# Substitutions in a nanobody against a plasmid stabilization protein

The starting design is a 124-residue nanobody with no reliably modelled position on its target, a plasmid stabilization protein from Streptomycetaceae. Every structure and change in binding here is computed rather than measured.

Target sequence: MTWRWEYEPDQATVAGGAPAGFLAEVEKTADELVRAAEALHLHGPGFQGADEGAKHAFVSGGFFVYMVTPRSELVTIWQVTPDPLF

Starting design: QVQLQESGGGLVQPGGSLRLSCAASGFTFSDALMSWVRQAPGEGREWVSGINEDGIFADYADSVKGRFTIARDNVKNTLYLLMDSLKSDDTAVYYCAKLTTWRVGRPYRYEYSWGQGTQVTVSS

Backbone model:
């Protein structure tokens, strides 16, 4: 079981300058997304590992854009967007 | 061209329930991140709940967790908010909101589109 998440291309580019409390929520939710993706692919019959389009997750303090790549067992975070509305 | 029309608001007693609906048109609903946002008189807008494009991931403001449920029907292009155990603090205009993002360059662009709102009044 090697499912993981990463910032793409790296943390400084994606998350540099964002509030620490917001990033903590992003990373907690990314851990949850990894566990959900792992469970889906461990228990889902016939999943072919096709890439999914970009998805969004809400957290306290904003949202982030992520992508699930089952063939690589990877969740990538492409953008974090702090927004006081959230 | 984006059109969002909320309905289902009204006057209800504390402890009561309401179901809000938002009819969406003018865009591909199943590709959109949707949320409910409310605004009480004299207050700023407060995010209530959001739901991702396929409806698998939803989140809620702490103030409504356990009482409100967001759902979407991508066949009917409709967003819902099921509100239970309503309190006077829930009195507000509730807006359906569409968040659009574009994966063109970095940072990715985004914008909000808003409905007209539906009034919810919780009064004893």
């Amino acid at each position: 079981m090697t499912w993981r998440w990463e910032y793409e291309p790296d943390q400084a580019t994606v998350a540099g300058g964002a509030p620490a409390g917001f990033l903590a929520e992003v990373e907690k939710t990314a851990d949850e997304l990894v566990r959900a993706a792992e469970a889906l692919h461990l228990h889902g019959p016939g999943f072919q590992g096709a890439d999914e389009g970009a998805k969004h997750a809400f957290v306290s303090g904003g949202f982030f854009v992520y992508m699930v790549t089952p063939r690589s067992e990877l969740v990538t975070i492409w953008q974090v967007t702090p927004d006081p509305l959230f | 061209q984006v059109q969002l029309q909320e309905s289902g608001g009204g006057l209800v007693q504390p402890g009561g329930s309401l179901r809000l609906s938002c009819a969406a048109s003018g865009f591909t609903f199943s590709d959109a991140l949707m949320s409910w946002v409310r605004q009480a008189p004299g207050e700023g807008r407060e995010w209530v709940s959001g739901i991702n494009e396929d409806g698998i991931f939803a989140d809620y403001a702490d103030s409504v967790k356990g009482r409100f449920t967001i759902a979407r029907d991508n066949v009917k292009n409709t967003l819902y908010l099921l509100m239970d155990s309503l309190k006077s603090d829930d009195t507000a205009v509730y807006y359906c909101a569409k968040l659009t993002t574009w994966r063109v360059g970095r940072p990715y662009r985004y914008e909000y589109s808003w409905g007209q709102g539906t009034q919810v009044t919780v009064s004893s």

Residues are numbered sequentially along each chain, without an antibody scheme. Each trial modifies the incumbent, the best design so far.

## Trial 1: D59E and Y112E

The D59E/Y112E variant is predicted to bind less strongly than the start. It lengthens an acid in CDR2 and replaces a CDR3 aromatic ring with a negative charge. Neither design settles into a clear pose, so contacts cannot explain the drop.

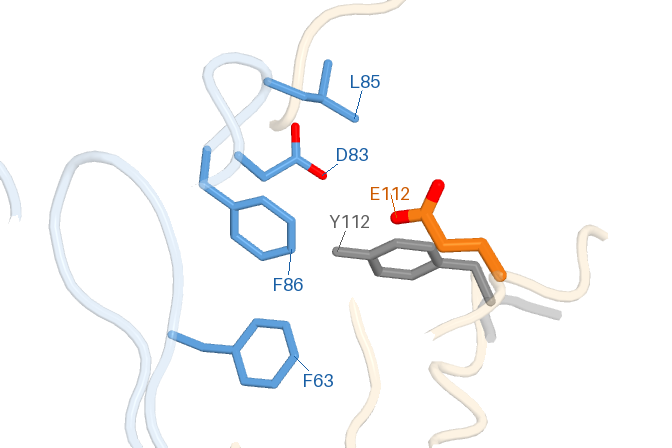
Y112E with target F63, D83, L85 and F86, showing the old side chain in gray, the new in orange and the target in blue. Each close-up shows one of several predicted models, with close polar atoms joined by dashes; a bond that most other predictions lack is treated as absent in the text.

## Trial 2: N52Y and L99R

As modelled, N52Y/L99R seems to bind less strongly than the incumbent. CDR2 gains bulk and CDR3 trades a hydrophobic side chain for a charged one, but the placement remains too uncertain to say which matters.

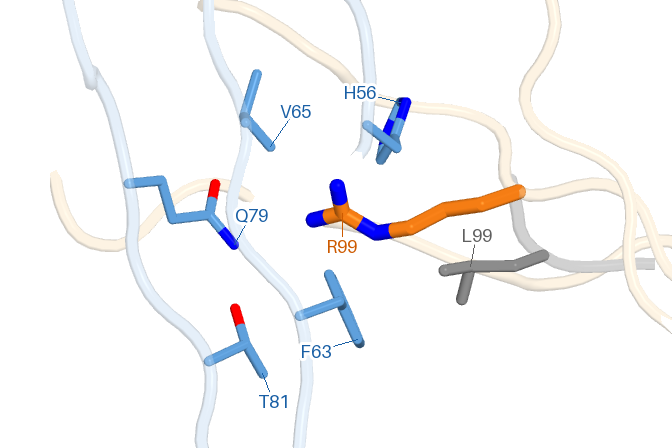
L99R with target H56, F63, V65, Q79 and T81.

## Trial 3: R103M and Y108N

If R103M/Y108N is tested, it is expected to come out about level with the incumbent. Removing a charge and a ring from CDR3 still yields no dependable pose, and the start stays in place.

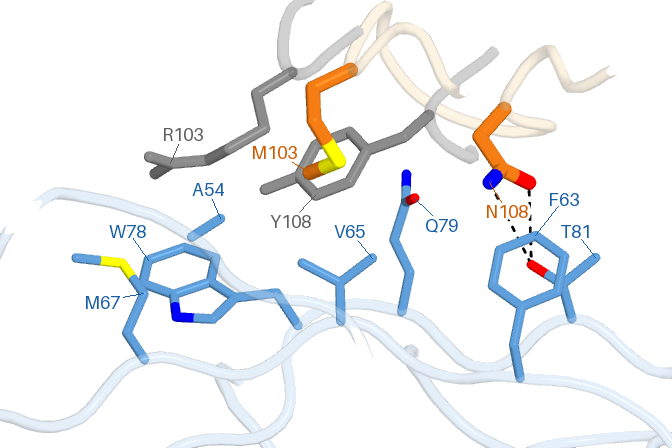
R103M and Y108N with target residues including A54, V65, W78 and Q79.

## Trial 4: L99I and T101I

The L99I/T101I variant is predicted to bind more strongly and becomes the incumbent. A defined pose emerges, with CDR3's I99 against target F58, F63 and F86, and I101 against target H56. Isoleucine's hydrocarbon side chain plausibly suits this aromatic patch, though the trial cannot separate the two substitutions.

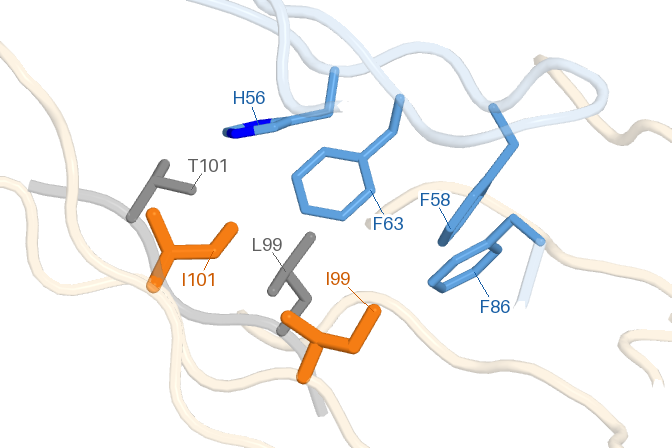
L99I and T101I with target H56, F58, F63 and F86.

## Trial 5: L33A and I101T

As modelled, L33A/I101T seems to bind more strongly than the incumbent, and both substitutions carry forward. In CDR1, alanine keeps leucine's contacts with target H56 and F58 but gives up F63. The restored T101 still rests against target H56 and adds a hydrogen bond, which isoleucine's side chain cannot make.

Nearby, binder Y110 loses its hold on target H56 while binder I99 gains contact with it. The benefit may come from a better fit around this histidine.

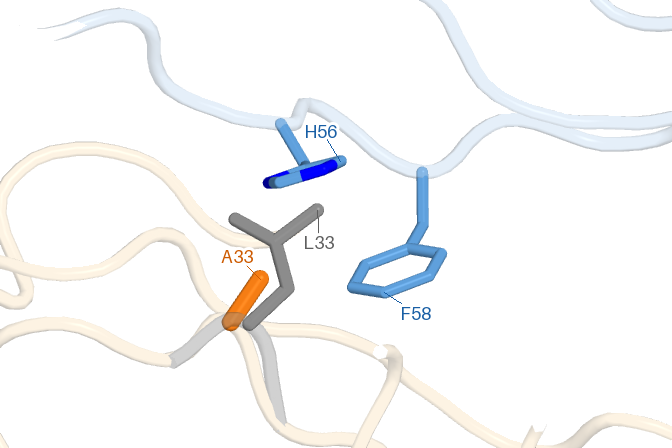
L33A with target H56 and F58, the old binder laid onto the new pose.

## Trial 6: R106E

In a test, R106E would be expected to fall behind the incumbent. This CDR3 arginine hydrogen-bonds to the backbone of target E8 and W78 and lies against W78. Glutamate holds no lasting contact, presumably because it is shorter and cannot donate hydrogen bonds to backbone carbonyls.

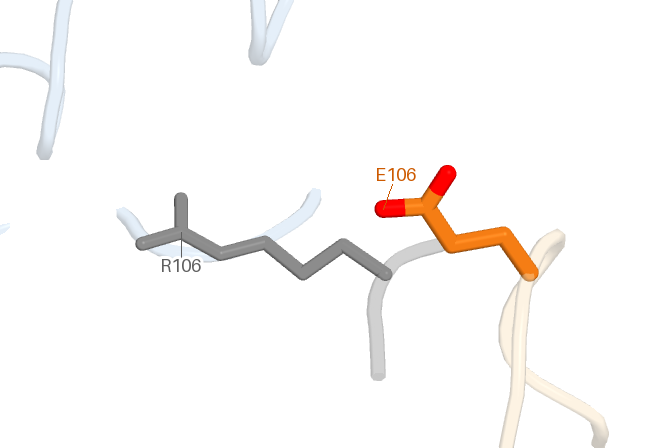
R106E, with the old binder laid onto the new pose and no target residues drawn.

## Trial 7: D54R and P107Q

The D54R/P107Q variant is predicted to bind less strongly. CDR2's D54 forms a salt bridge with target K55, whereas arginine only grazes target D51. In CDR3, either residue at 107 just brushes target Q79. Charge reversal beside the lysine is the likelier cause, especially as binder N52 and E53 each lose a hydrogen bond too.

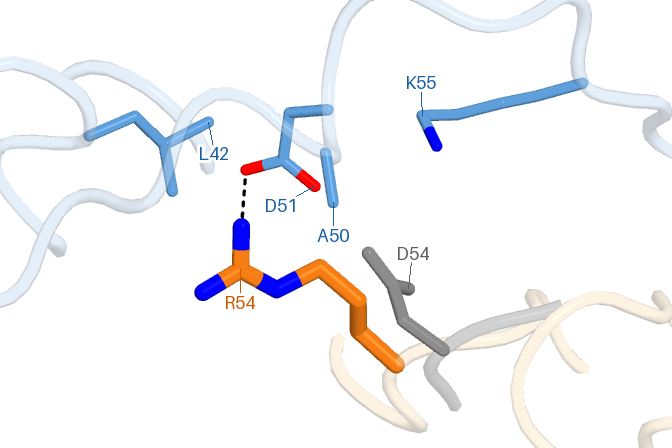
D54R with target L42, A50, D51 and K55.

## Trial 8: F57N and R106N

Modelled binding appears weaker for F57N/R106N than for the incumbent. CDR2's F57 spreads across target T29, E32, L33 and A57. Asparagine keeps only the last of these, adding a hydrogen bond to target F58's backbone. N106 loses arginine's grip on target E8 and W78, so either substitution could be responsible.

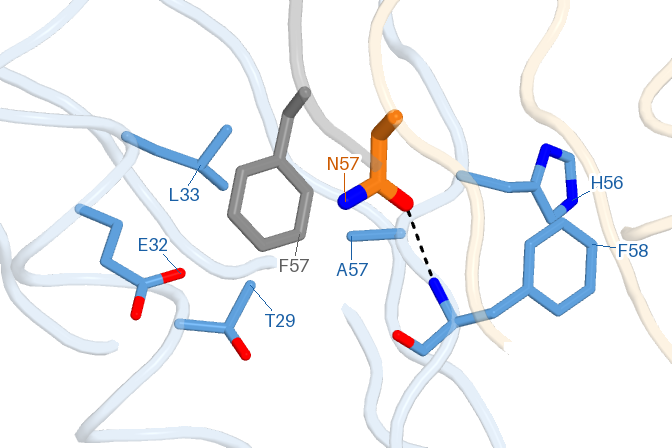
F57N with target residues including T29, E32, L33, A57 and F58.

## Trial 9: I99Y and Y112T

If tested, I99Y/Y112T is expected to trail the incumbent. I99 touches target H56, F58 and F63, while the bulkier tyrosine meets F58 and F86. Binder Y112 hydrogen-bonds to target D83 and leans on L85 and F86, and threonine appears too short to reach any of them.

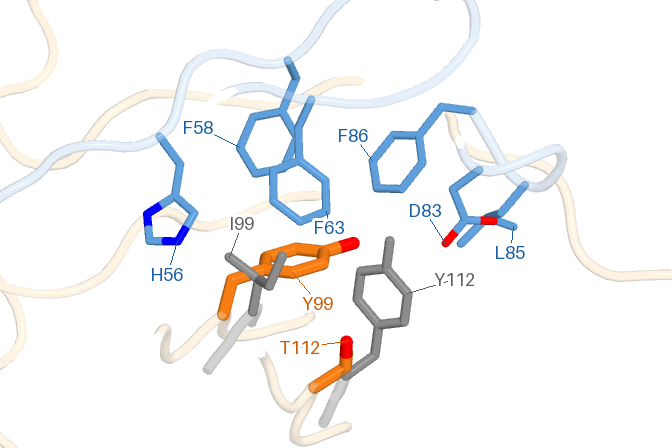
I99Y and Y112T with target H56, F58, F63, D83, L85 and F86.

## Trial 10: F57R and R106G

The F57R/R106G variant is computed to bind less strongly. R57 exchanges phenylalanine's broad packing for a salt bridge with E32 on a target helix. Glycine at 106 has no side chain to engage target E8 and W78, and the earlier R106E result suggests that this loss is costly.

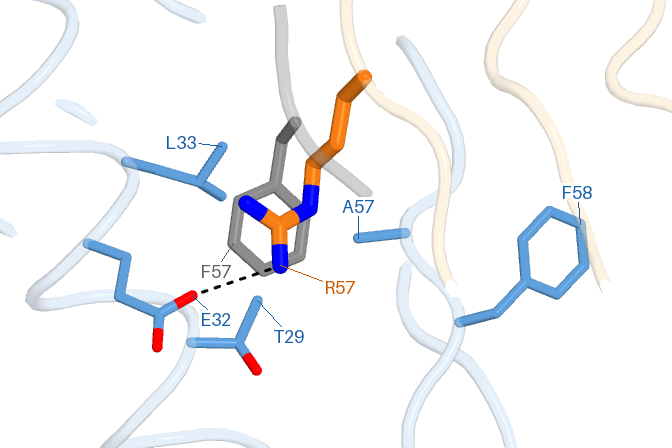
F57R with target T29, E32, L33, A57 and F58.

## Trial 11: I51Y and Y108T

Predicted binding seems weaker for I51Y/Y108T than for the incumbent. CDR2 position 51 only skims the target either way. In CDR3, T108 keeps the hydrogen bond from its backbone to target Q79 but loses tyrosine's packing against V65 and Q79. The missing ring may matter, as may the contacts that framework V37 and W47 lose with target L85.

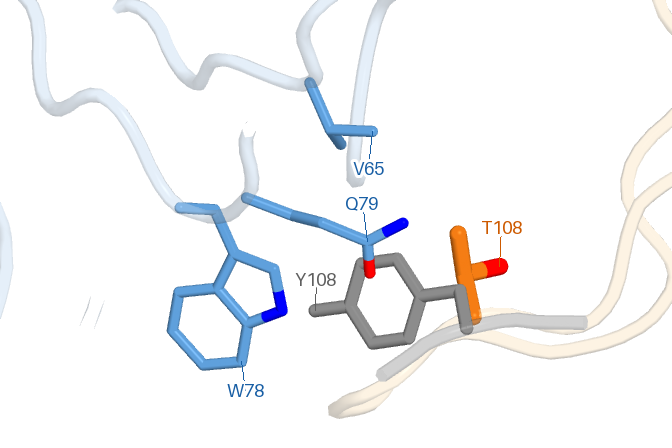
Y108T with target V65, W78 and Q79.

## Trial 12: I56S and F57R

Put to a test, I56S/F57R is expected to come out ahead, so it becomes the incumbent. Position 56 stays peripheral, with isoleucine grazing target A36 and L40 and serine grazing K55. R57 again trades packing for the salt bridge to target E32, this time with binder R106 intact.

Binder D59 also leaves the like-charged target E25 and settles against F58. Better charge matching is a plausible explanation, although neither substitution is tested alone.

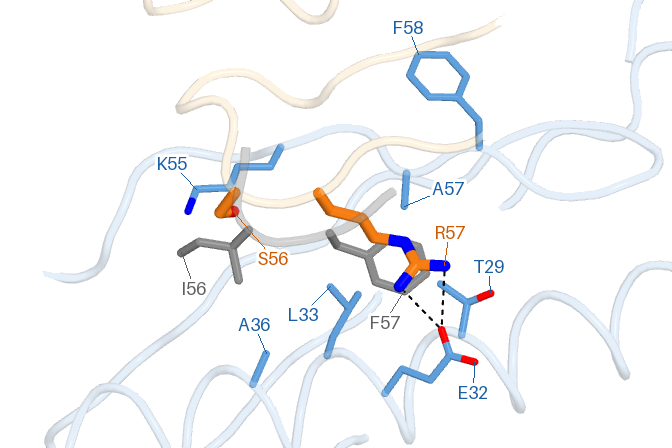
I56S and F57R with target residues including T29, E32, A36 and K55.

## Trial 13: I99L and Y112L

The I99L/Y112L variant is predicted to bind far less strongly. In the incumbent, I99 meets target H56, F58 and F63, and Y112 engages target D83, L85 and F86. The variant cannot be placed reliably at all. Leucine branches differently from isoleucine and lacks tyrosine's ring and hydroxyl, so hydrophobicity alone may be insufficient.

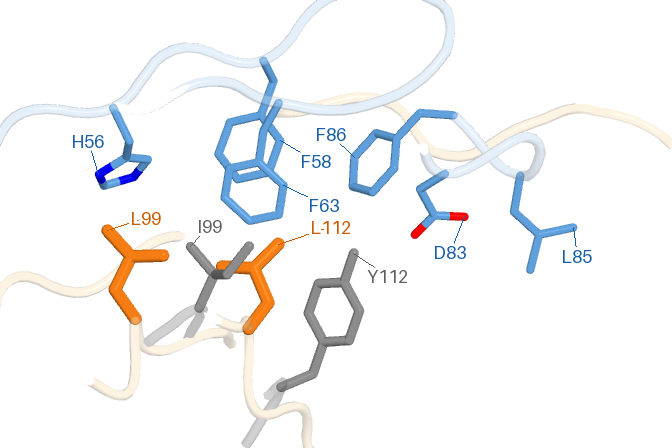
I99L and Y112L with target H56, F58, F63, D83, L85 and F86.

## Trial 14: Y108F

As modelled, Y108F seems to bind about as strongly as the incumbent. Both residues sit against target W78 and Q79 and hydrogen-bond to Q79 through their own backbone. The hydroxyl looks dispensable, but with no gain, tyrosine stays.

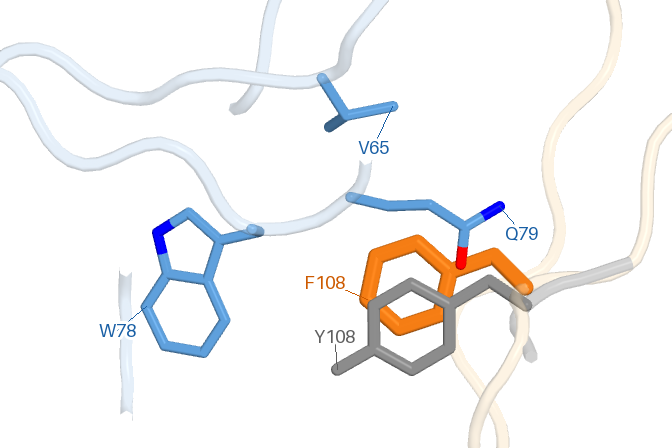
Y108F with target V65, W78 and Q79.

## Trial 15: I99N and Y108L

If I99N/Y108L is tested, it is expected to land far behind the incumbent. It has no trustworthy pose, so its contacts are unknown. A polar amide may be a poor replacement for I99 beside target F58 and F63, and leucine at 108 removes the ring that met target W78 and Q79.

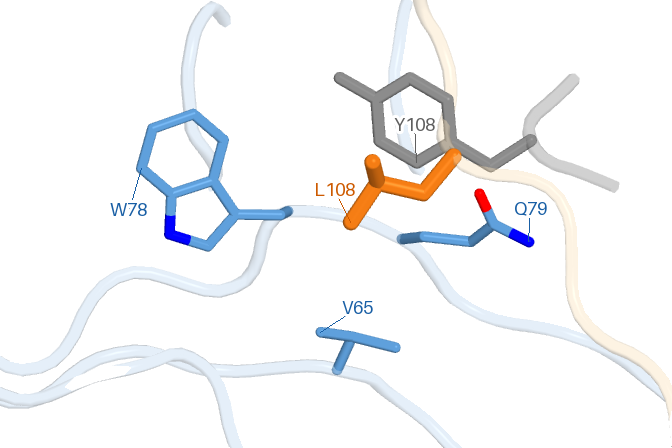
Y108L with target V65, W78 and Q79, the variant laid onto the incumbent's pose.

## Trial 16: I99M

The I99M variant is computed to bind less strongly. Methionine touches target H56, F58 and F63 just as isoleucine does, so its partners do not explain the result. A stiffer, beta-branched side chain may simply fit better. Elsewhere, packing is lost between binder E53 and target K55, and between binder Y108 and target W78.

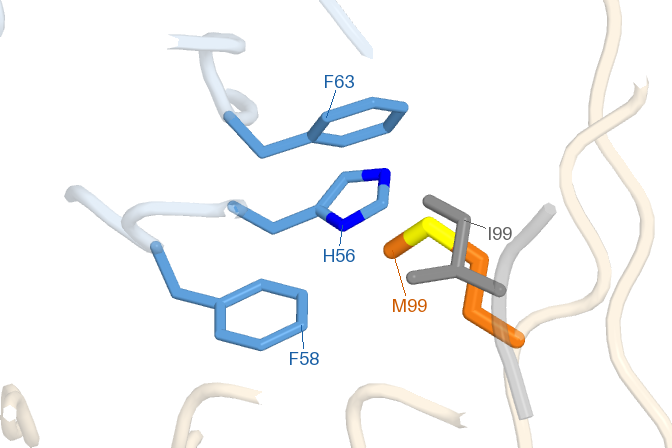
I99M with target H56, F58 and F63.

## Trial 17: S35Y

Predicted binding appears stronger for S35Y than for the incumbent, and the substitution is kept. This CDR1 serine hardly reaches target F58, whereas tyrosine presses against both F58 and F86. Its ring probably fills spare room beside the two phenylalanines.

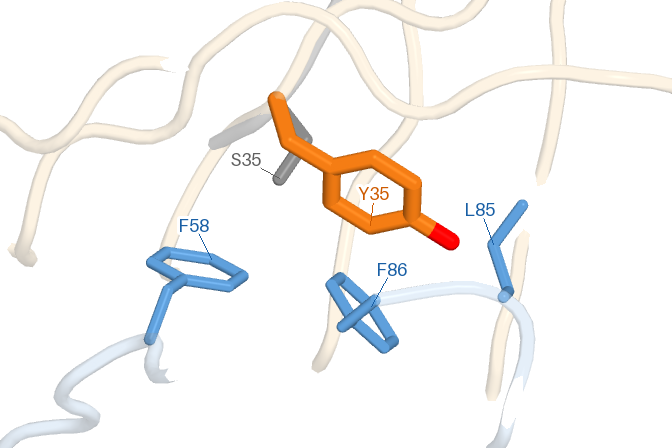
S35Y with target F58, L85 and F86.

## Trial 18: S56Y and P107S

In a test, S56Y/P107S would be expected to trail the incumbent. S56 lightly touches target K55 and Y66, and P107 grazes target Q79. Neither replacement keeps a stable contact. Binder R106 also loses its hydrogen bonds to the backbone of target E8 and W78, suggesting that the rigid proline helps aim its neighbour.

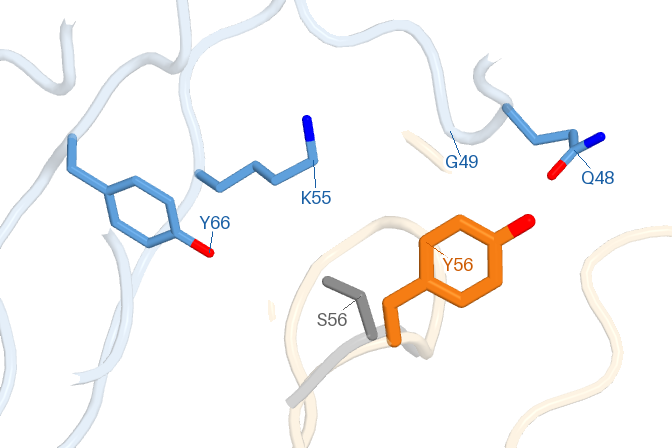
S56Y with target Q48, G49, K55 and Y66.

## The resulting design

The best design in the series is the trial 17 variant, which carries L33A, S35Y, I56S, F57R and L99I. It is predicted to bind far better than the start, with moderate confidence in the modelled interface.

Final sequence: QVQLQESGGGLVQPGGSLRLSCAASGFTFSDAAMYWVRQAPGEGREWVSGINEDGSRADYADSVKGRFTIARDNVKNTLYLLMDSLKSDDTAVYYCAKITTWRVGRPYRYEYSWGQGTQVTVSS

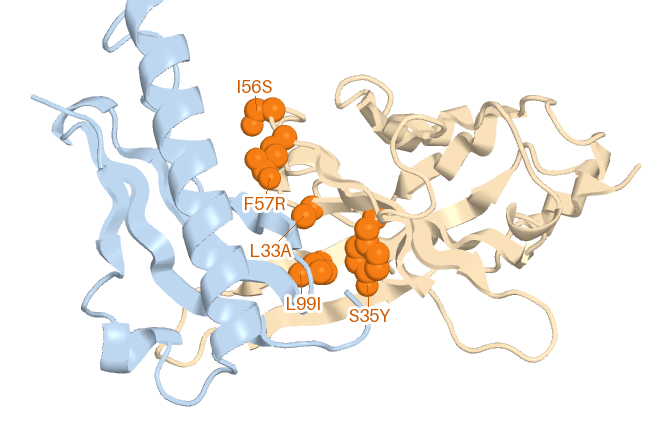
The whole complex, with the target pale blue, the binder pale orange and side chains that differ from the start as orange spheres.

## What this target wants

The predictions favor a close fit around target H56, F58, F63 and F86. The binder supplies it with a small A33, an aromatic Y35 and a beta-branched I99, supported by the rings of W47, Y110 and Y112. Binder T101 adds a hydrogen bond to target H56.

Around that core, they favor complementary polar groups on the binder: an acid at 54 for target K55, arginine at 57 for target E32, and arginine at 106 for the backbone of target E8 and W78. At binder position 108, tyrosine and phenylalanine serve about equally well.

The clearest changes to avoid are methionine at 99 and glutamate at 106, each unfavorable on its own. Paired substitutions also argue, less directly, against other replacements of I99 or R106, reversing the charge at 54, removing the ring at 112, or giving up P107.